An aspartate stands on one of the target's helices, its negative charge flanked by a methionine, a lysine and a leucine, with a stretch of β-strand and a long loop nearby. The target was a gene transfer agent family protein from Sphingomonadaceae, possibly a single domain of it, and the binder was a 124-residue nanobody. Every structure and binding verdict here came from computation, with nothing measured.

Target sequence: MQTHRDIDFGDGTYTFRLTMAGIIAIEEKCNARIGAVHRHLLAGRYANEKADFGYSLEGDYGAVELLEICRQGLIGGGAGFSDGREIKMSDYLATHLVRTYLHPENGNPLMKAWDLATAIVQACVIGYEPEVEAQKKSQPRRKTKARTGTAGARS

Starting nanobody: QVQLVESGGGLVQAGDSLTLSCAASGRTSIIEEAGWFRQHPGKEREFVASINLKWGFAYYADSVKGRFTISRDDVKNMVYLQMNSLKPEDTAVYYCAAAGHGYLGVLEGEYDYWGQGTQVTVSS

Folding the sequences together gives this model.
């Protein structure tokens, strides 16, 4: 069972993992339980075949949730690889990466953080075993999740 | 309303490299994520790699990390899987998949559109 992801992000590949300390930090900062944070991330991710919008207007995520999830994910992951070098993660570096690559004032539409935070929390809350997925029967649900259209794709 | 067509499969020797391509057509503006899955002989389909098409986030199965690279060409509506240092255990039918989410799904059920598959055979 895995609860972490190694994701190409910003200037390299970074491990994202929410530890219990990270989860508690998110809950305190957001004044919300992790289950509610997870629901906020999934809200508004519908298939959009009938609507004229390329994205759902029913999104319920908050900027604090998105950015703190990503920051705590980097801290709990503890490592990365950038410019041919192994990186040891720190609170300072995690804050710097989030500011540089996810803050809107640096040219990052907030939907970028939304997509990344969802990847991190899905691994934390649901978990998965990529090597065992081939042994599972097809999932009974066809996830017609909310679709992010092109409205947030470029800034 | 989205069609995916894989190409680039074939027979190669262990240690060789191979590039798979996935061409998307139709209403491609609704696609936010692409992935590669593979099916070994006699086994169920397994996740290989995924990429968020808007931001370039990518995720890899442990068995291919460091050897495979997923990439995109937004102008051509193409997704690629560069496979280096191929091993006989990489022998499988490789499938391109796409979805309207961008959170790097690893489950078949998270992908709505699928290609027909392309065979990759790595001889020892």
């Amino acid at each position: 069972m895995q609860t972490h992801r190694d994701i190409d992000f910003g200037d390299g590949t970074y491990t994202f993992r929410l530890t219990m300390a990270g989860i508690i930090a998110i809950e305190e900062k957001c004044n919300a339980r992790i289950g509610a944070v997870h629901r906020h991330l999934l809200a508004g991710r519908y298939a959009n075949e009938k609507a004229d919008f390329g994205y759902s207007l029913e999104g319920d995520y908050g900027a604090v949730e998105l950015l703190e999830i990503c920051r705590q994910g980097l801290i709990g992951g503890g490592a990365g690889f950038s410019d041919g070098r192994e990186i040891k993660m720190s609170d300072y570096l995690a804050t710097h990466l989030v500011r540089t690559y996810l803050h809107p004032e640096n040219g990052n539409p907030l939907m970028k953080a939304w997509d990344l935070a969802t990847a991190i929390v899905q691994a934390c809350v649901i978990g998965y075993e990529p090597e065992v997925e081939a042994q599972k029967k097809s999932q009974p649900r066809r996830k017609t999740k909310a679709r992010t259209g092109t409205a947030g794709a470029r800034s | 309303q989205v069609q995916l067509v894989e190409s680039g499969g074939g027979l190669v020797q262990a240690g060789d490299s191979l590039t798979l391509s996935c061409a998307a057509s139709g209403r491609t503006s609704i696609i936010e994520e692409a992935g590669w899955f593979r099916q070994h002989p006699g086994k169920e389909r397994e996740f290989v790699a995924s990429i968020n098409l808007k931001w370039g986030f990518a995720y890899y199965a442990d068995s291919v990390k460091g050897r495979f690279t997923i990439s995109r060409d937004d102008v051509k509506n193409m997704v690629y899987l560069q496979m280096n240092s191929l091993k006989p255990e990489d022998t499988a039918v490789y499938y391109c998949a796409a979805a309207g989410h961008g959170y790097l799904g690893v489950l078949e059920g998270e992908y709505d559109y699928w290609g027909q598959g392309t065979q990759v055979t790595v001889s020892s």

Numbering runs sequentially along each chain, without an antibody scheme. In the starting model, the nanobody's CDR2 met that aspartate, Asp115, and paired with the target's strand at Asp8, while CDR3 reached the target's Arg45, Thr118 and Ala119. All mutations were in the nanobody, and each mutant was built on and compared with the best design so far.

Asn52Tyr + Gly102Tyr was predicted to bind worse than the start. Asn52 in CDR2 had hydrogen-bonded to the target's Asp115, and Gly102 in CDR3 had grazed that residue and Arg45. Two large rings may have crowded this spot, but the mutant could not be placed reliably.

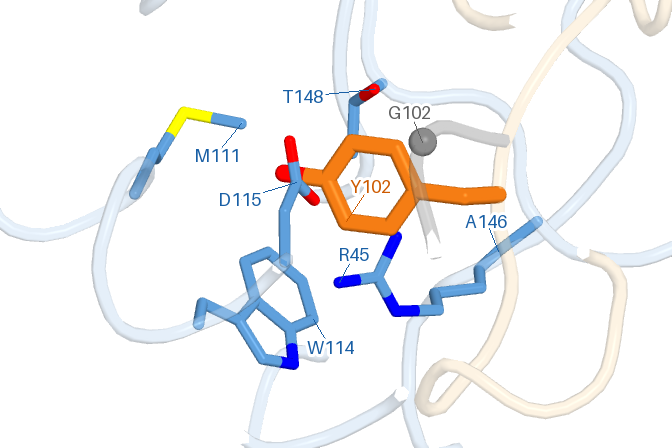
Gly102Tyr overlaid on the earlier pose near target Arg45 and Asp115, with the old side chain gray, the new one orange and target residues blue. Here and below, any dashes link polar atoms that lie close in one sampled model; some don't hold up in repeat predictions, and the text doesn't count them.

Ala58Thr + Tyr103Phe was expected to be a weaker binder. Ala58 in CDR2 had formed a backbone hydrogen bond with the target's Asp8, and Tyr103 in CDR3 had rested on target Arg45, Thr118 and Ala119. With no dependable pose, the added branch and the missing hydroxyl both remained possible causes.

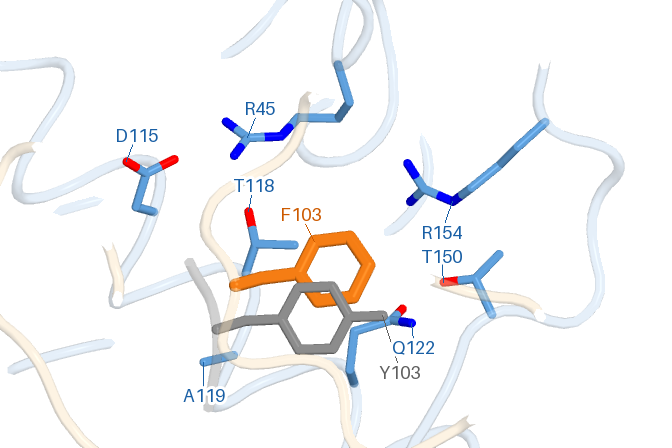
Tyr103Phe beside target Arg45, Thr118 and Ala119.

Ile30Val + Tyr59Phe left predicted binding about the same, and was not kept. Phe59 in CDR2 still lay against the target's Arg5 and Tyr128 but lost the hydrogen bond to Tyr128, while Val30 in CDR1 only brushed the target's loop. The hydroxyl seemed dispensable, although the shifted pose brought possible compensation, including a salt bridge from nanobody Arg27 to target Asp52.

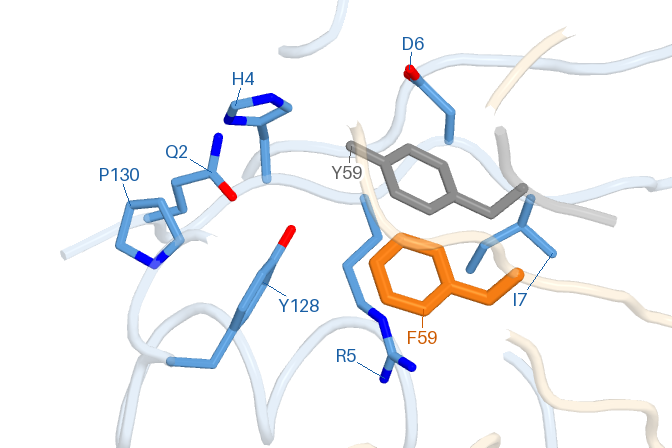
Tyr59Phe beside target Arg5 and Tyr128.

For Gly100Leu + Leu107Ile, the prediction was worse binding. Neither CDR3 residue had touched the target consistently, and the mutant's placement was uncertain, so contacts offered no explanation.

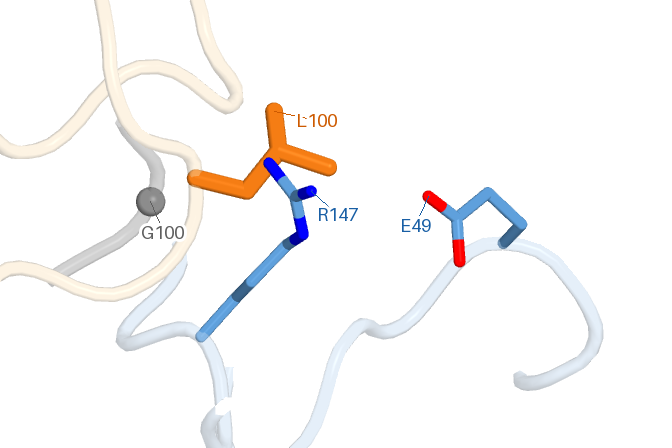
Gly100Leu overlaid on the earlier pose near target Glu49 and Arg147.

Leu53Lys + Tyr103Asn was predicted to bind worse. Leu53 in CDR2 had no stable partner, whereas Tyr103 had covered target Arg45, Thr118 and Ala119. A small polar amide probably could not replace that ring, though no trustworthy pose was available to check this.

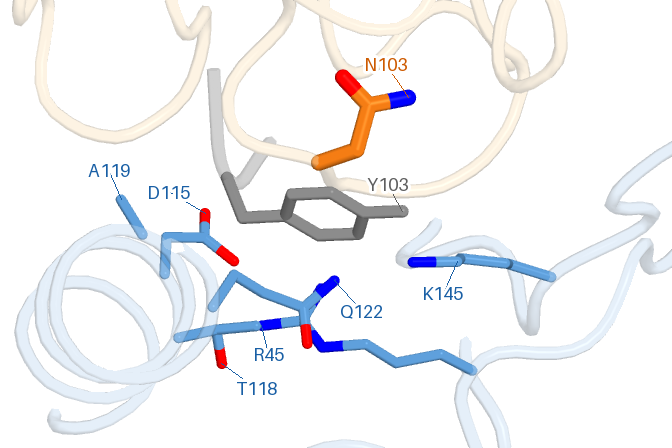
Tyr103Asn overlaid on the earlier pose near target Arg45, Thr118 and Ala119.

Lys54Asn + Trp55Arg was expected to be a weaker binder. In CDR2, Lys54 had only skimmed the target's Met111, but Trp55 had lain across target Pro109, Met111, Lys112 and Asp115 and hydrogen-bonded to the aspartate. The new pose was unreliable. Arginine can pair with aspartate, but here it plausibly sacrificed a broad nonpolar face and put positive charge near Lys112.

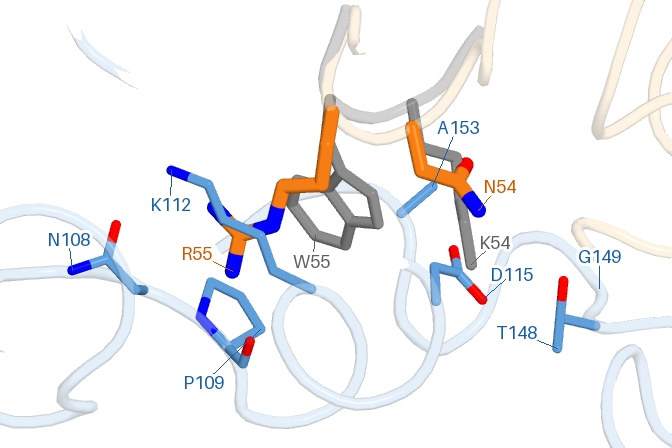
Lys54Asn + Trp55Arg overlaid on the earlier pose near target Pro109, Lys112 and Asp115.

Ala58Lys + Tyr59Phe was predicted to bind better and became the best design so far. Lys58 kept alanine's backbone bond and packing with the target's Asp8. In a shifted pose, Phe59 gave up the hydrogen bond to target Tyr128, stayed against it and Arg5, and also reached Asp6. A positive side chain may suit this acidic strand, although Lys58 formed no salt bridge. Phe59 had earlier appeared in a neutral mutant, which hinted at a role for the lysine without isolating it.

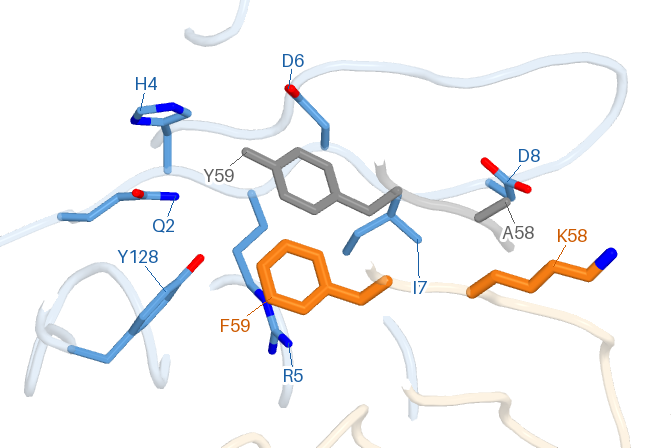
Ala58Lys + Tyr59Phe beside target Arg5, Asp6, Asp8 and Tyr128.

Glu32Phe + Gly100Arg was expected to be a stronger binder, and both mutations were carried forward. Glu32 in CDR1 had touched the target's Gly54 while holding a negative charge close to Asp115. Phe32 removed that pairing of like charges and lay against target Gly54 and Tyr55. As the pose adjusted, Arg100 reached target Ala47 and formed a salt bridge with Glu49, where glycine had barely met the loop. Either change could have supplied the gain.

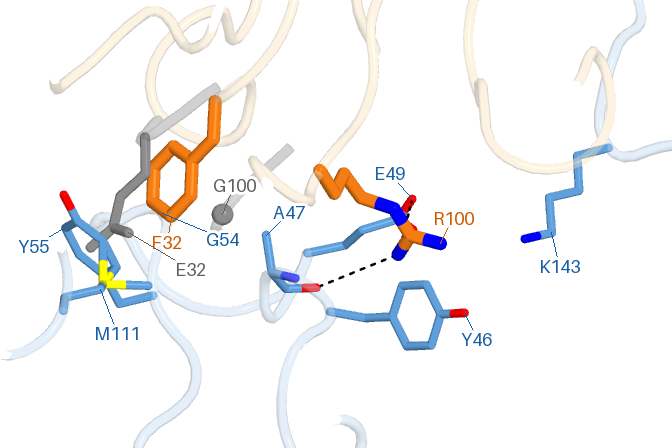
Glu32Phe + Gly100Arg beside target Ala47, Glu49, Gly54 and Tyr55.

With Phe59Leu + Tyr103Trp, the nanobody was predicted to bind better, making this the best design so far. Trp103 retained tyrosine's packing on target Arg45, Thr118 and Ala119 and added Leu42, suggesting that the larger ring filled this helical patch more fully. Leu59 kept the target's Arg5 but let go of Tyr128. The pose also moved, bringing nanobody Val106 against Arg5, so tryptophan could not take sole credit.

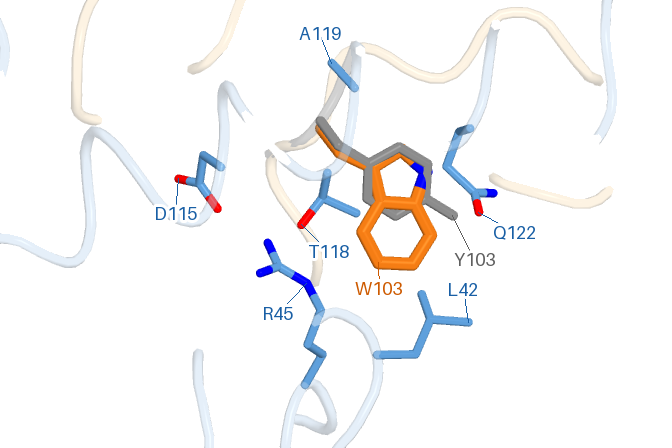
Tyr103Trp beside target Leu42, Arg45, Thr118 and Ala119.

Arg27Asp + Ser29Lys made no real difference to predicted binding and was set aside. Arg27 in CDR1 had hydrogen-bonded to the backbone of the target's Glu49 and Ala51, whereas Asp27 found no lasting partner. Lys29, like serine, only grazed the loop. Those bonds at the rim apparently contributed little.

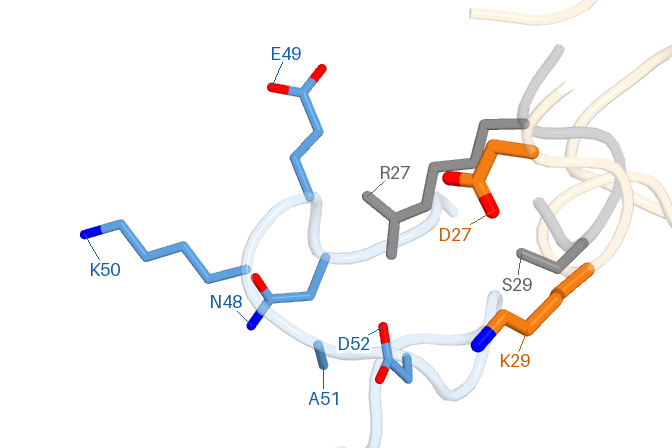
Arg27Asp + Ser29Lys beside target Glu49, Ala51 and Asp52.

Trp55Phe + Trp103Met was predicted to bind far worse. Phe55 touched the same four target residues as tryptophan but, lacking the ring NH, lost the hydrogen bond to Asp115. Met103 met only target Thr118 and Gln122, leaving Leu42, Arg45 and Ala119. Both replacements were hydrophobic, so that property alone seemed insufficient for at least one position.

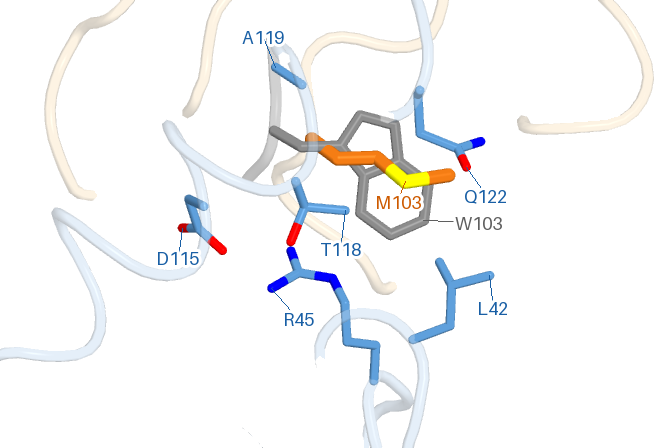
Trp103Met beside target Leu42, Arg45, Thr118 and Gln122.

Trp103Ala + Gly105Ser was expected to be a much weaker binder. Of tryptophan's four target partners, Ala103 kept only Thr118, and position 105 in CDR3 made no regular contact before or after. The shifted nanobody also lost Phe57's contact with target Ile7. Emptying the helical patch was the likeliest cause, though serine may have altered the loop's shape.

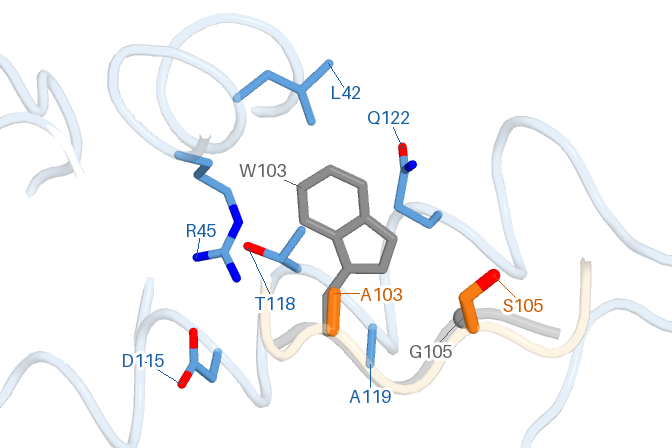
Trp103Ala + Gly105Ser beside target Leu42, Arg45, Thr118 and Ala119.

For Phe32Tyr + Leu59Pro, far worse binding was predicted. Tyr32 gained a hydrogen bond to the target's Asp115 and contact with Phe53, and kept Tyr55, but left Gly54 and Met111, which Phe32 had covered. Pro59 barely reached the target's strand, where leucine had pressed on Arg5. Proline may have distorted the nanobody's own strand, and new hydrogen bonds in the shifted pose did not make up the loss.

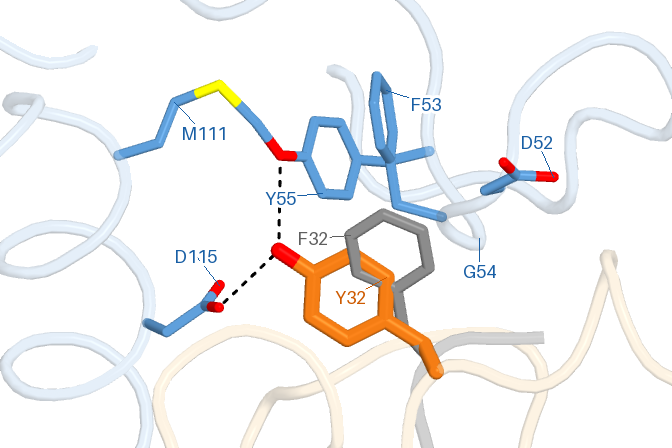
Phe32Tyr beside target Phe53, Tyr55, Met111 and Asp115.

Ile30Asn + Phe57Asn was expected to be a much weaker binder. Ile30 had scarcely touched the target, but Phe57 in CDR2 had nestled among target Ile7, Phe9, Lys112 and Leu116. An amide would be a poor match for that largely nonpolar pocket, although the mutant gave no credible pose to confirm it.

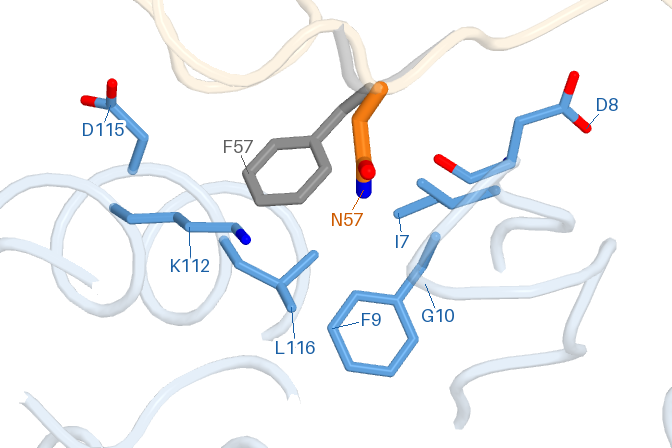
Phe57Asn overlaid on the earlier pose near target Ile7, Phe9, Lys112 and Leu116.

Gly56Tyr + Gly102Arg was predicted to bind far worse. Tyr56 in CDR2 only brushed the target's Asp8, as glycine had. Arg102 turned a glancing contact with target Asp115 into a salt bridge and made a backbone hydrogen bond to Arg45, but also brought its charge close to that arginine. Repulsion, or strain from replacing two flexible glycines, may have outweighed the new bonds.

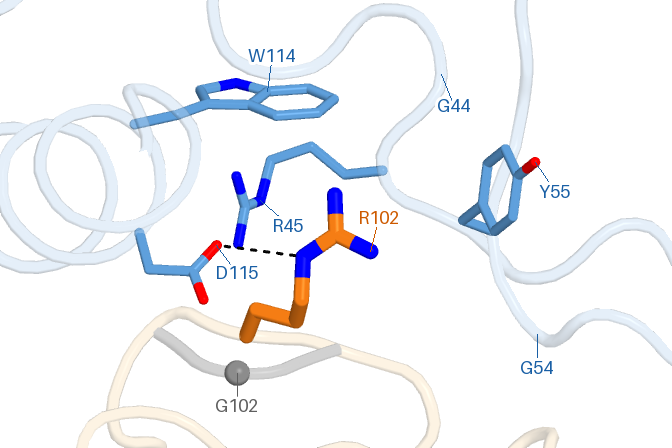
Gly102Arg beside target Arg45 and Asp115.

Ile30Met + Phe57Leu was expected to be a much weaker binder. Met30 gained contact with the target's Asp52. Leu57 stayed against target Ile7, Phe9 and Leu116 but no longer reached Lys112. Together with the asparagine result, this suggested that the pocket needed a full aromatic ring, with the caveat that both mutants also changed Ile30.

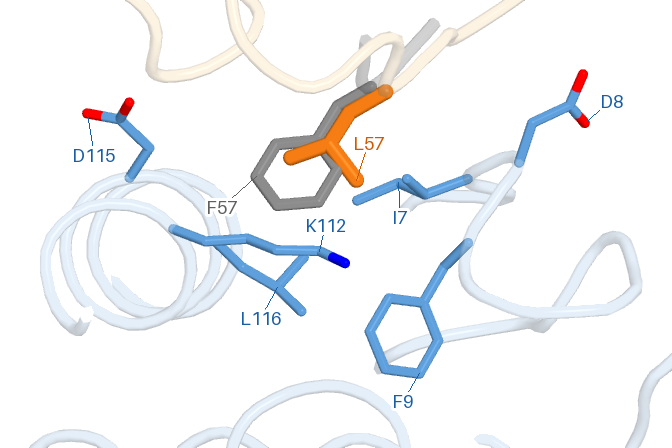
Phe57Leu beside target Ile7, Phe9, Lys112 and Leu116.

With Asn52Phe + Leu59Met, the nanobody was predicted to bind far worse, and its pose was uncertain. Asn52 had hydrogen-bonded to the target's Asp115, which phenylalanine cannot do, and Leu59 had leaned on target Arg5. Position 59 had accepted several side chains, so losing the small polar residue at 52 was the more plausible cause.

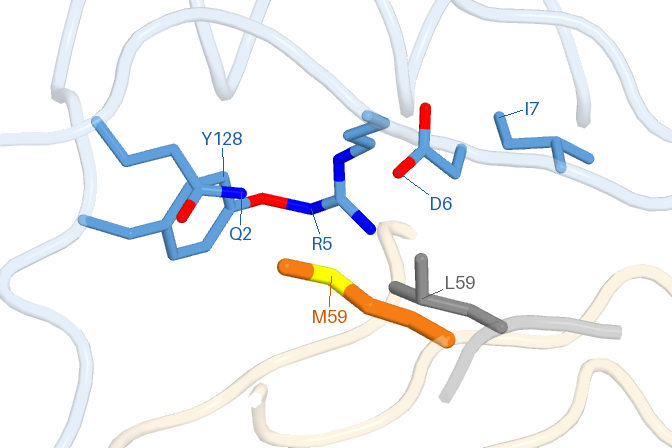
Leu59Met beside target Arg5, Asp6 and Tyr128.

Ser29Asp + Arg100Gly was expected to be a much weaker binder. Arg100 had packed against the target's Ala47, though its Glu49 salt bridge was no longer evident, and glycine left only faint contacts. Asp29 merely grazed target Gly54. These small changes did not fully explain so large a drop, but removing a positive charge and adding a negative one near the target's acidic loop may have contributed.

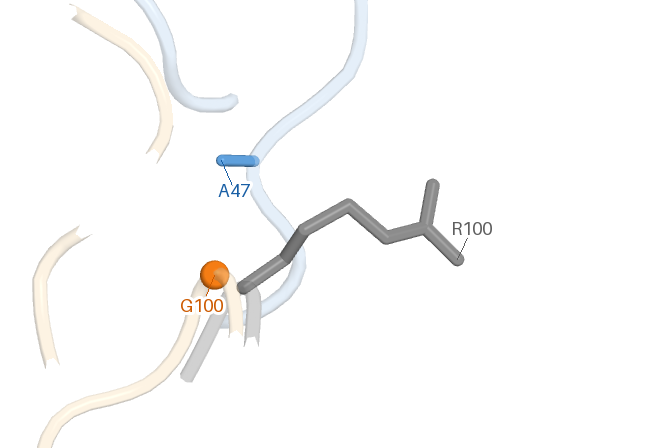
Arg100Gly beside target Ala47.

The best design overall carried Glu32Phe + Ala58Lys + Tyr59Leu + Gly100Arg + Tyr103Trp. It was predicted to bind far better than the start, with a confidently modelled interface.

Final nanobody: QVQLVESGGGLVQAGDSLTLSCAASGRTSIIFEAGWFRQHPGKEREFVASINLKWGFKLYADSVKGRFTISRDDVKNMVYLQMNSLKPEDTAVYYCAAARHGWLGVLEGEYDYWGQGTQVTVSS

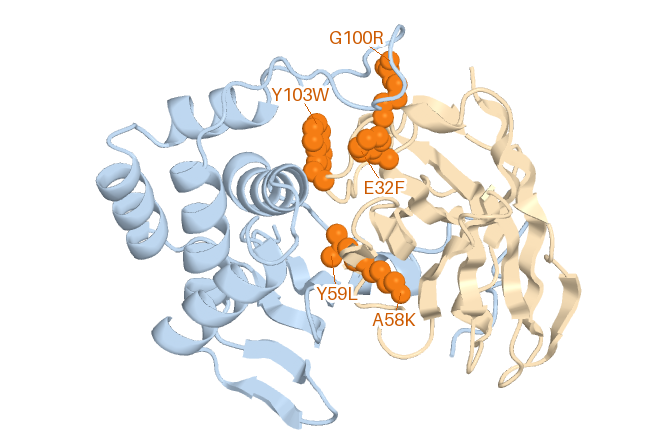
The final complex, with the target pale blue, the nanobody pale orange and side chains that differ from the start shown as orange spheres.

Because mutations came in pairs, the preferences at single positions remained inferences. The predictions favored three aromatic anchors on the nanobody: Trp55 over target Pro109, Met111 and Lys112, Phe57 among target Ile7, Phe9 and Leu116, and Trp103 across target Leu42, Arg45, Thr118 and Ala119. The target's Asp115 was best served by neutral hydrogen bonds from Asn52 and Trp55, with nonpolar Phe32 nearby instead of an acid. Along the target's strand, the favored design paired Lys58's backbone with Asp8, set Leu59 against Arg5 and kept the salt bridge from framework Lys65 to Asp6. Its Arg100 faced the target's acidic loop, while nanobody positions 27 and 29 appeared less important.

The predictions disfavored mutants with smaller side chains at the anchors, rings at 52, bulky replacements for Gly56 and Gly102, proline at 59, or a more negative face toward the acidic loop. An extra hydrogen bond or salt bridge to the target's Asp115 was not enough in either mutant that gained one.